# Fitting a nanobody to the loops of an imine deaminase

How does a binder grip a surface made of loops, where greasy side chains lie among threonines, exposed backbone and positively charged lysines? That is the problem posed by this site on the reactive intermediate/imine deaminase of Spiroplasma sp. ChiS. All structures and binding effects here are computed predictions, not measurements.

The target: MSKKIISTHLAPKAIGSYSQAFKIGNFLYVSGQLPLDPTTMMIEGTTITEQAKCPLENLKAIVQSAGYSLTDVIKVNIFLKDINDFPAMNEVYQKYFTENFPARSAVAVSNFPKNALVEIEAIGSLREEN

The starting nanobody: QVQLQESGGGLVQAGGSLKLSCTASGLTISTNYVGWFRQIARKKREFVASIDPGDGITNYLDSVKGRFIISRDDAKNTLYLQMNSLKPEDTAVYYCAAIDPDPSYGFGSPWAYWGQGTQVTVSS

Structure prediction before any mutation:
């Protein structure tokens, strides 16, 4: 199977020893998306509602650059600084995943980069045509 | 050891121009994500401009677009900020900054390297 690195300027650049996403066969593996603005590379907002849109928009941009859509996402992992933020995060999340919902895990983690409240990673799969 | 040194700050009248320089040691400006931030008194540092390594794509704070120009001189390992049509609201300490090319999780912004800053004061 051939491997393809996916990169777009519409999402935060991969800094360090990782790629924004990797495509192998019909599967797309998207690195965890922090609430970093792709232009400033800064985390904006202080509440989960303020922050949650950004990683979802970053995910959407990466998926679209690879020729996928959010409806092609089959697995989402959500990492939260505080599990009590789940309801507010979920209200934002529901605006992006409206039907044919991916498999999902949501858990709290012991630590994040300073000021980050959420990180979202995903796996996409295209239906084979022909 | 990464060191960034700003210069070129000063007092300038509104409508005037100023060019800031940032020299780097321990880091190659052309292969790193570098930029300018500013800190207005008693406020958080804010992004002003950046230039991407390699392709040189530039990004600007909306309020400075068309007035400020970020550039670099690869031979001198120097980052510049040309500031035109200066306004009193541009008065701030200006910082040169670079992203850690080998980042670690657990701390804030990937912007890990900072200069000491240079004062720009725009009088009316």
């Amino acid at each position: 199977m051939s491997k393809k690195i996916i990169s777009t300027h519409l999402a935060p650049k991969a800094i360090g020893s990782y790629s924004q996403a990797f495509k192998i066969g019909n599967f797309l593996y998207v690195s965890g998306q922090l609430p970093l603005d792709p232009t400033t590379m800064m985390i904006e907002g202080t509440t989960i509602t303020e922050q949650a849109k950004c990683p979802l928009e970053n995910l959407k941009a990466i998926v679209q650059s690879a020729g996928y859509s959010l409806t092609d996402v089959i697995k989402v992992n959500i990492f939260l600084k505080d599990i009590n933020d789940f309801p507010a995060m979920n209200e934002v999340y529901q605006k992006y995943f409206t039907e044919n919902f991916p498999a999902r895990s949501a858990v709290a983690v012991s630590n994040f980069p300073k000021n980050a409240l959420v990180e979202i990673e995903a796996i996409g799969s295209l239906r084979e045509e022909n | 050891q990464v060191q960034l040194q700003e210069s070129g700050g000063g007092l300038v009248q509104a409508g005037g121009s100023l060019k800031l320089s940032c020299t780097a040691s321990g880091l190659t400006i052309s292969t790193n994500y570098v930029g300018w931030f500013r800190q207005i008194a008693r406020k958080k540092r804010e992004f002003v401009a950046s230039i991407d390594p390699g392709d040189g794509i530039t990004n600007y704070l909306d309020s400075v677009k068309g007035r400020f120009i970020i550039s670099r001189d690869d031979a001198k390992n120097t980052l510049y900020l040309q500031m035109n049509s200066l306004k009193p609201e541009d008065t701030a300490v200006y910082y040169c900054a670079a992203i850690d090319p080998d980042p670690s999780y657990g701390f804030g912004s990937p912007w890990a390297y900072w200069g000491q800053g240079t004062q720009v004061t725009v009088s009316s």

Numbering runs sequentially along each chain, not by an antibody scheme. Swapped residues belong to the binder, and the residues they touch to the target. Each variant is built on and compared with the incumbent, the best design so far.

## CDR3 and the Lys13 edge

Is isoleucine in place of Pro110, which rests on Met41, likely to harm binding? No, it is predicted to help, and this variant becomes the incumbent. Ile110 reaches Leu36 and Pro113, suggesting that a branched hydrocarbon suits this greasy patch. The binder also gains a hydrogen bond from Tyr33 to Lys13's backbone, a salt bridge from Asp55 to Lys13, and a backbone bond from Gly108 to Lys114.

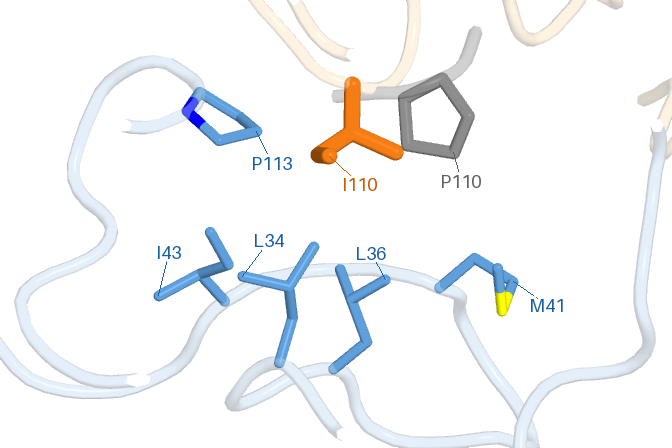
Isoleucine in place of Pro110 near Leu36, Met41 and Pro113, with the old side chain gray, the new one orange and target residues blue. The close-ups each come from a single predicted structure, whose polar contacts are dashed; the text follows the consensus of the predictions, so the two can differ.

Is binding preserved with arginine in place of Asp52, proline of Asn59, asparagine of Asp102 and leucine of Gly108? Asp52 pairs with Lys13, Asn59 touches Thr39, Gly108 bonds to Lys114, and Asp102 has no steady partner. Predicted binding is reduced. Arg52 finds the backbone of His9 and Pro38, but the salt bridges to Lys13 and the bond to Lys114 disappear, probably outweighing that gain.

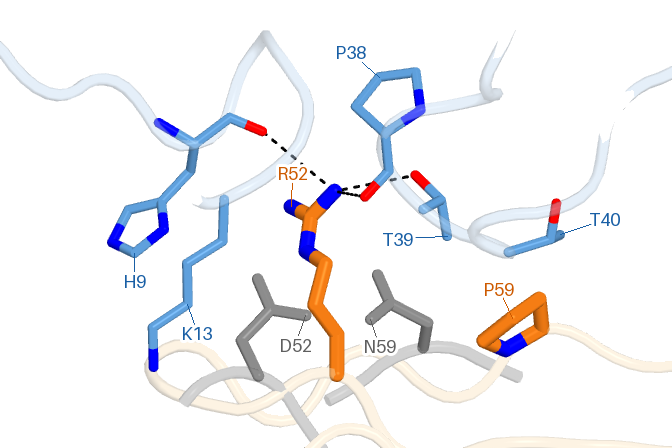
Arginine in place of Asp52 and proline in place of Asn59, near His9, Lys13, Pro38 and Thr39.

Is binding lost with arginine in place of Ser104, which makes no lasting contact? No, it is expected to hold steady. The arginine finds no partner either.

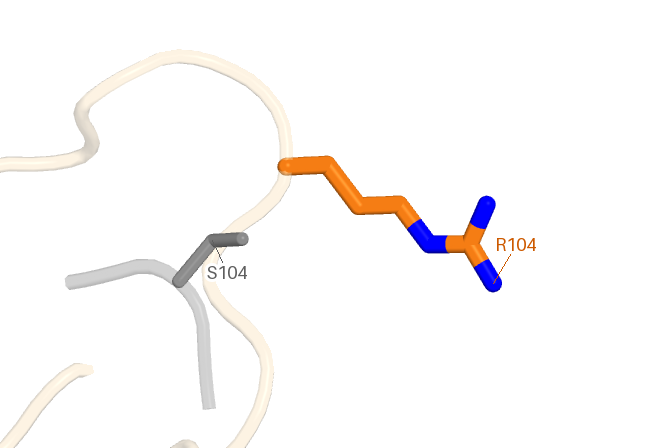
Arginine in place of Ser104, with the old binder laid onto the new pose and no target residue close enough to draw.

What comes of aspartate in place of Pro53, which leans on Lys13? Predicted binding improves, and the swap is kept. Asp53 forms a salt bridge with the lysine, apparently worth more than the hydrogen bond that the binder's Tyr33 gives up.

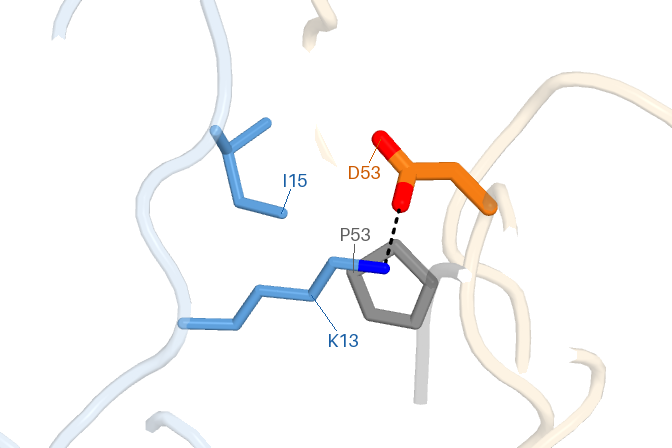
Aspartate in place of Pro53, beside Lys13 and Ile15.

Is binding better or worse with glutamine in place of Tyr33, glutamate of Asp53, glycine of Pro103 and threonine of Gly106? Tyr33 covers Ile15 and Met41, Asp53 pairs with Lys13, Gly106 bonds to Phe112's backbone, and Pro103 currently has no steady contact. The prediction is worse. Glu53 keeps the salt bridge, but Thr106 loses contact and Gln33 only grazes Met41. The missing ring is one plausible cause.

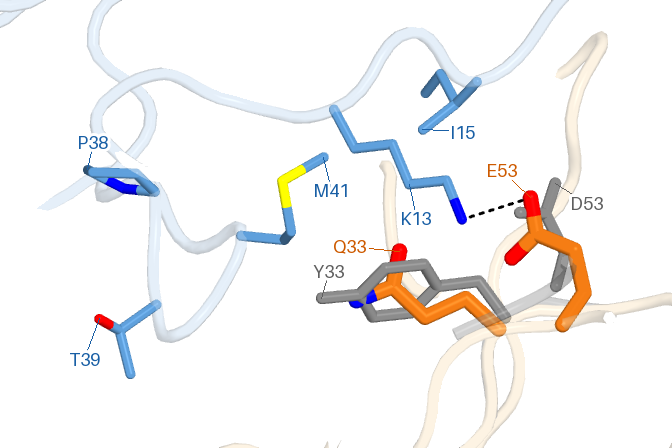
Glutamine in place of Tyr33 and glutamate in place of Asp53, near Lys13, Ile15 and Met41.

## From Lys114 to Ile15 and Met41

Is aspartate in place of Ser109, which just brushes Lys114, likely to be harmful? No, it is likely neutral, and the incumbent stays. Asp109 does form a salt bridge with Lys114, but an exposed ion pair may barely repay the cost of shedding water.

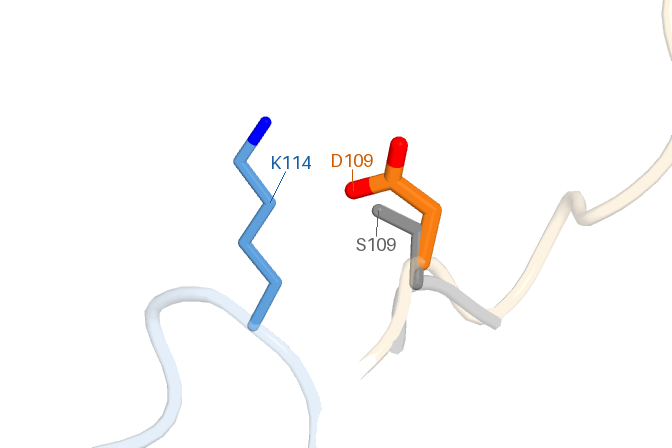
Aspartate in place of Ser109, beside Lys114.

Does binding survive methionine in place of both Ile99 and Trp111, phenylalanine of Asp100 and histidine of Gly106? Ile99 sits against Ile15 and Met41, Asp100 skims Ile15, and Gly106 bonds to Phe112. Trp111 lies on Met41 and bonds to the backbone of Thr40 and Met41. Predicted binding falls sharply. No reliable bound arrangement emerges, perhaps because both side chains gripping Met41 change together.

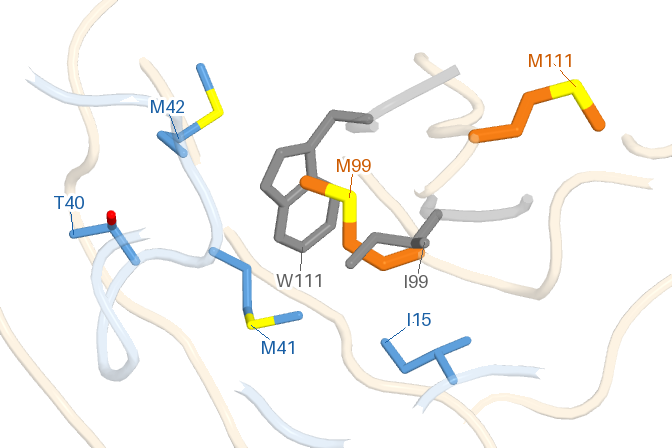
Methionine in place of Ile99 and Trp111, near Ile15, Thr40, Met41 and Met42.

Is binding lost with leucine in place of Ile99, the neighbor of Ile15 and Met41? Yes, it is predicted to decline. Leucine touches the same pair, while the binder's Asp52 stops packing against Lys13. The contacts explain little, though the position of the branch may matter.

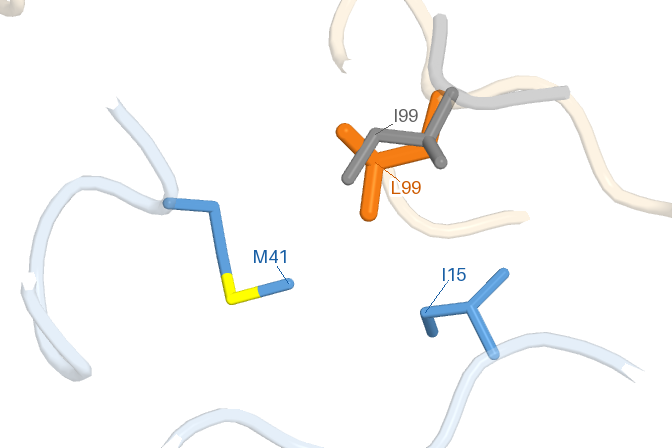
Leucine in place of Ile99, beside Ile15 and Met41.

How does the binder fare with tryptophan in place of Gly54, glutamate of Asp55, asparagine of Tyr105 and methionine of Ile110? The first two now only graze Lys13, Tyr105 meets Pro113, and Ile110 meets Leu36 and Pro113. Modelled binding is impaired. Glu55 pairs with Lys13 and Met110 adds Ile43, but Asn105 leaves Pro113 and the binder's Gly108 releases Lys114. Those losses may dominate.

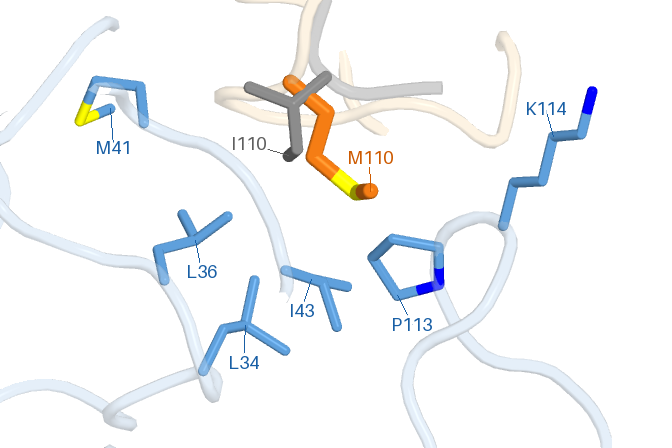
Methionine in place of Ile110, near Leu36, Ile43, Pro113 and Lys114.

With tyrosine in place of Ser109, at the fringe of Lys114, does the binder gain or lose ground? Neither, as predicted binding looks about equal. The ring lies against the lysine, but as with aspartate, extra contact here seems to buy little.

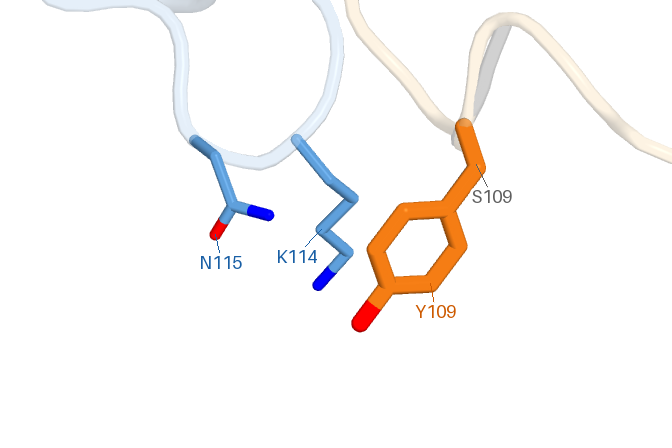
Tyrosine in place of Ser109, near Lys114 and Asn115.

Is asparagine in place of Asp100, which hardly reaches Ile15, likely to hurt? No, it is likely neutral. Asn100 is equally distant, so the charge appears dispensable.

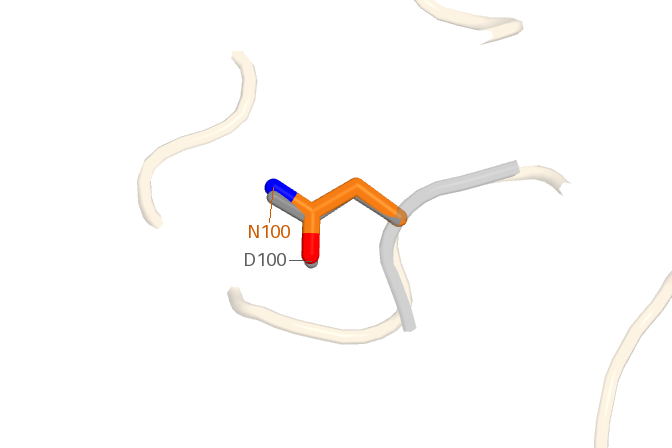
Asparagine in place of Asp100, with no target residue close enough to draw.

## Along His9 and Thr39

Is binding preserved with glutamate in place of Tyr33, arginine of Ser50, and glutamine of both Asp100 and Ile110? Tyr33 covers Ile15 and Met41, Ser50 grazes Thr39, Asp100 grazes Ile15, and Ile110 meets Leu36 and Pro113. No, predicted binding is greatly reduced. The binder shifts, with Glu33 pairing with Lys13, Arg50 bonding to the backbone of Pro38 and Thr39, and Gln110 moving to Lys114. New polar contacts apparently cannot replace the original hydrophobic fit.

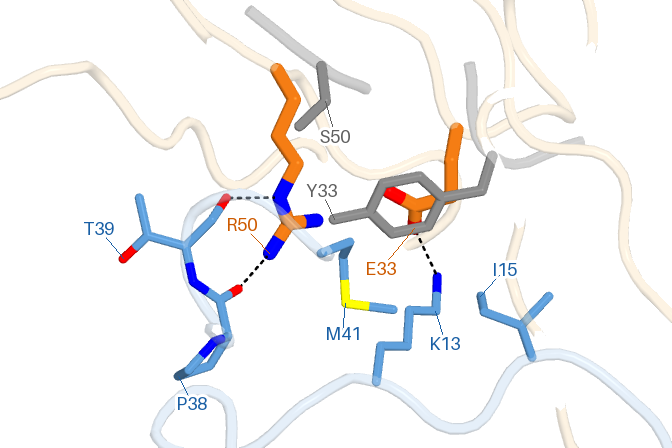
Glutamate in place of Tyr33 and arginine in place of Ser50, near Lys13, Ile15, Pro38 and Thr39.

Is binding lost with leucine in place of Gly54, asparagine of Ile57, phenylalanine of Asn59 and proline of Phe107? Ile57 rests on His9 and Asn59 on Thr39, while Gly54 and Phe107 lightly touch Lys13 and Phe112, respectively. Yes, computed binding declines. Phe59 holds Thr39, but Asn57 scarcely reaches His9 and the binder's Ile110 leaves Pro113. Proline may distort CDR3, though no swap is isolated.

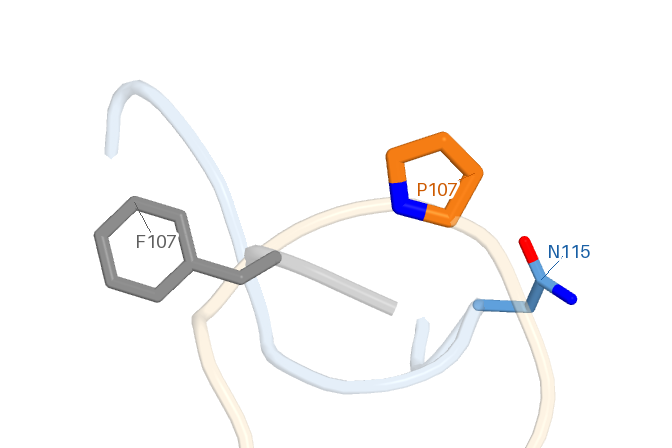
Proline in place of Phe107 near Asn115, with the old binder laid onto the new pose.

What happens with aspartate in place of Ser50, which barely meets Thr39? Predicted binding is severely impaired. With no dependable complex to inspect, the cause is uncertain, but this spot may tolerate neither charge nor added bulk.

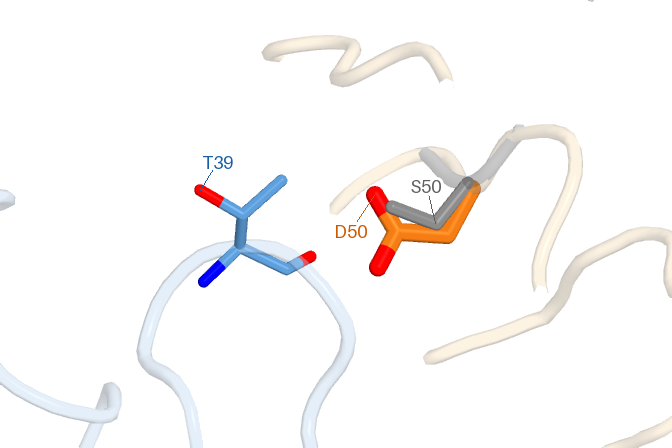
Aspartate in place of Ser50 near Thr39, with the variant laid onto the earlier design's pose.

## Around Pro113 and Ile15

Is binding better or worse with glutamine in place of Asp53, valine of Tyr105, isoleucine of Gly108 and leucine of Trp111? The originals hold Lys13, Pro113, Lys114 and the Thr40–Met41 stretch, respectively. The prediction is far worse. No trustworthy complex forms, plausibly because several anchors go at once. Leucine, for instance, lacks tryptophan's hydrogen-bonding ring nitrogen.

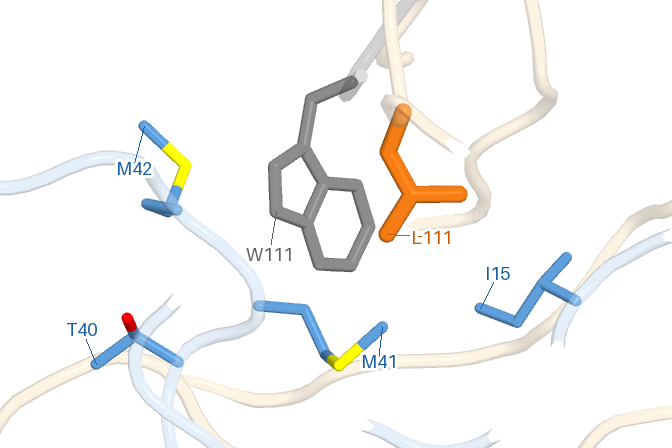
Leucine in place of Trp111, near Thr40, Met41 and Met42.

Is serine in place of Gly106, whose backbone bonds to Phe112, likely to be harmful? No, it is likely neutral. Ser106 drops that bond and only brushes Pro113, so the bond seems to contribute little.

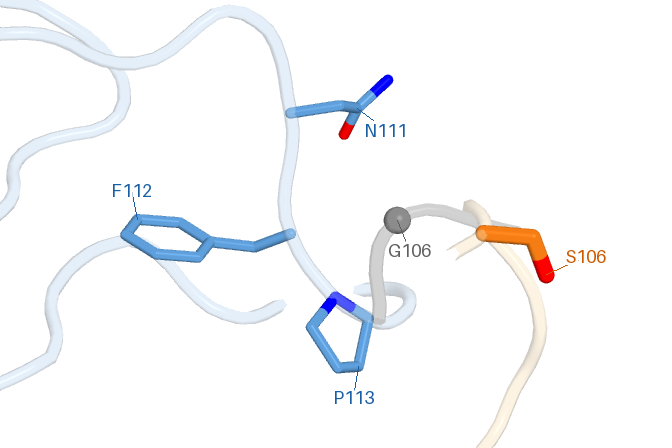
Serine in place of Gly106, near Asn111, Phe112 and Pro113.

Is binding preserved with histidine in place of Ile57, phenylalanine of Pro103, serine of Gly106 and aspartate of Ser109? Ile57 touches His9, Pro103 has no steady partner, Gly106 bonds to Phe112, and Ser109 grazes Lys114. Predicted binding is preserved and improved, and all four swaps are kept. His57 stays on His9, Asp109 pairs with Lys114, and Phe103 spans Ile15, Leu36 and Pro113. Since the serine and aspartate were each neutral alone, the new hydrophobic contact is an appealing explanation, though it is never tested separately.

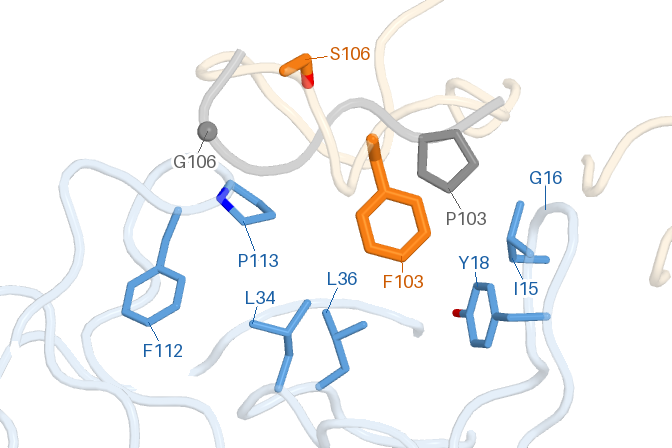
Phenylalanine in place of Pro103 and serine in place of Gly106, near Ile15, Leu36, Phe112 and Pro113.

Is binding lost with asparagine in place of Tyr33, which now lies against Lys13, Ile15 and Met41? Yes, it is predicted to weaken. Asn33 only skims Lys13 and Ile15, while the binder loses Asp52's salt bridge and Ile110's contact with Pro113. The broad ring probably steadies its neighbors too.

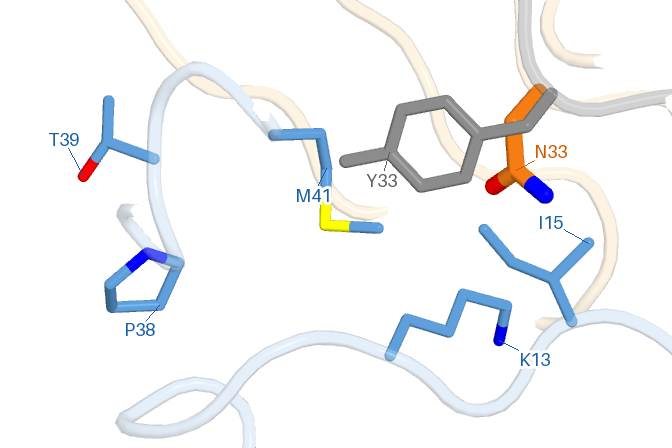
Asparagine in place of Tyr33, near Lys13, Ile15 and Met41.

## The whole interface

The best design carries Asp53, His57, Phe103, Ser106, Asp109 and Ile110. It is predicted to bind far better than the starting nanobody, with a confidently modelled interface.

Its sequence: QVQLQESGGGLVQAGGSLKLSCTASGLTISTNYVGWFRQIARKKREFVASIDDGDGHTNYLDSVKGRFIISRDDAKNTLYLQMNSLKPEDTAVYYCAAIDPDFSYSFGDIWAYWGQGTQVTVSS

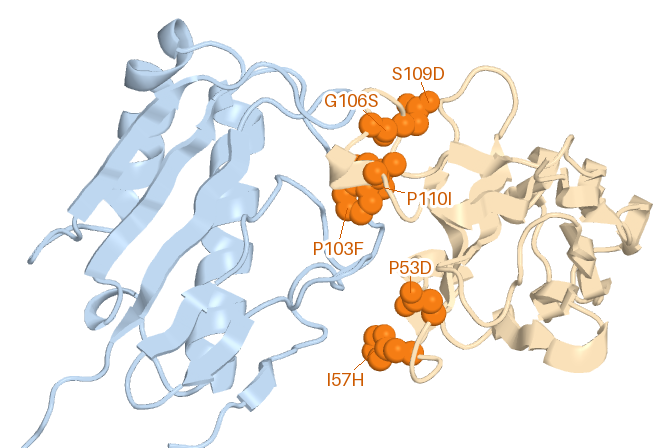
The final complex, with the target pale blue, the binder pale orange and side chains that differ from the start as orange spheres.

The predictions favor well-fitted hydrophobic cover for the target's Ile15, Leu36, Met41 and Pro113. On the binder, that means a ring at Tyr33, isoleucine at 99 and 110, and probably phenylalanine at 103. Trp111 and Gly108, which bond to target backbone, look worth keeping, although neither was swapped alone.

The target's Lys13 favors acidic partners at binder positions 52 and 53, whereas adding a salt bridge to its Lys114 does little by itself. Binder positions 100, 104, 106 and 109 tolerate the single swaps tried. The predictions argue against aspartate at 50, leucine at 99, and trading Tyr33's ring for a smaller polar side chain.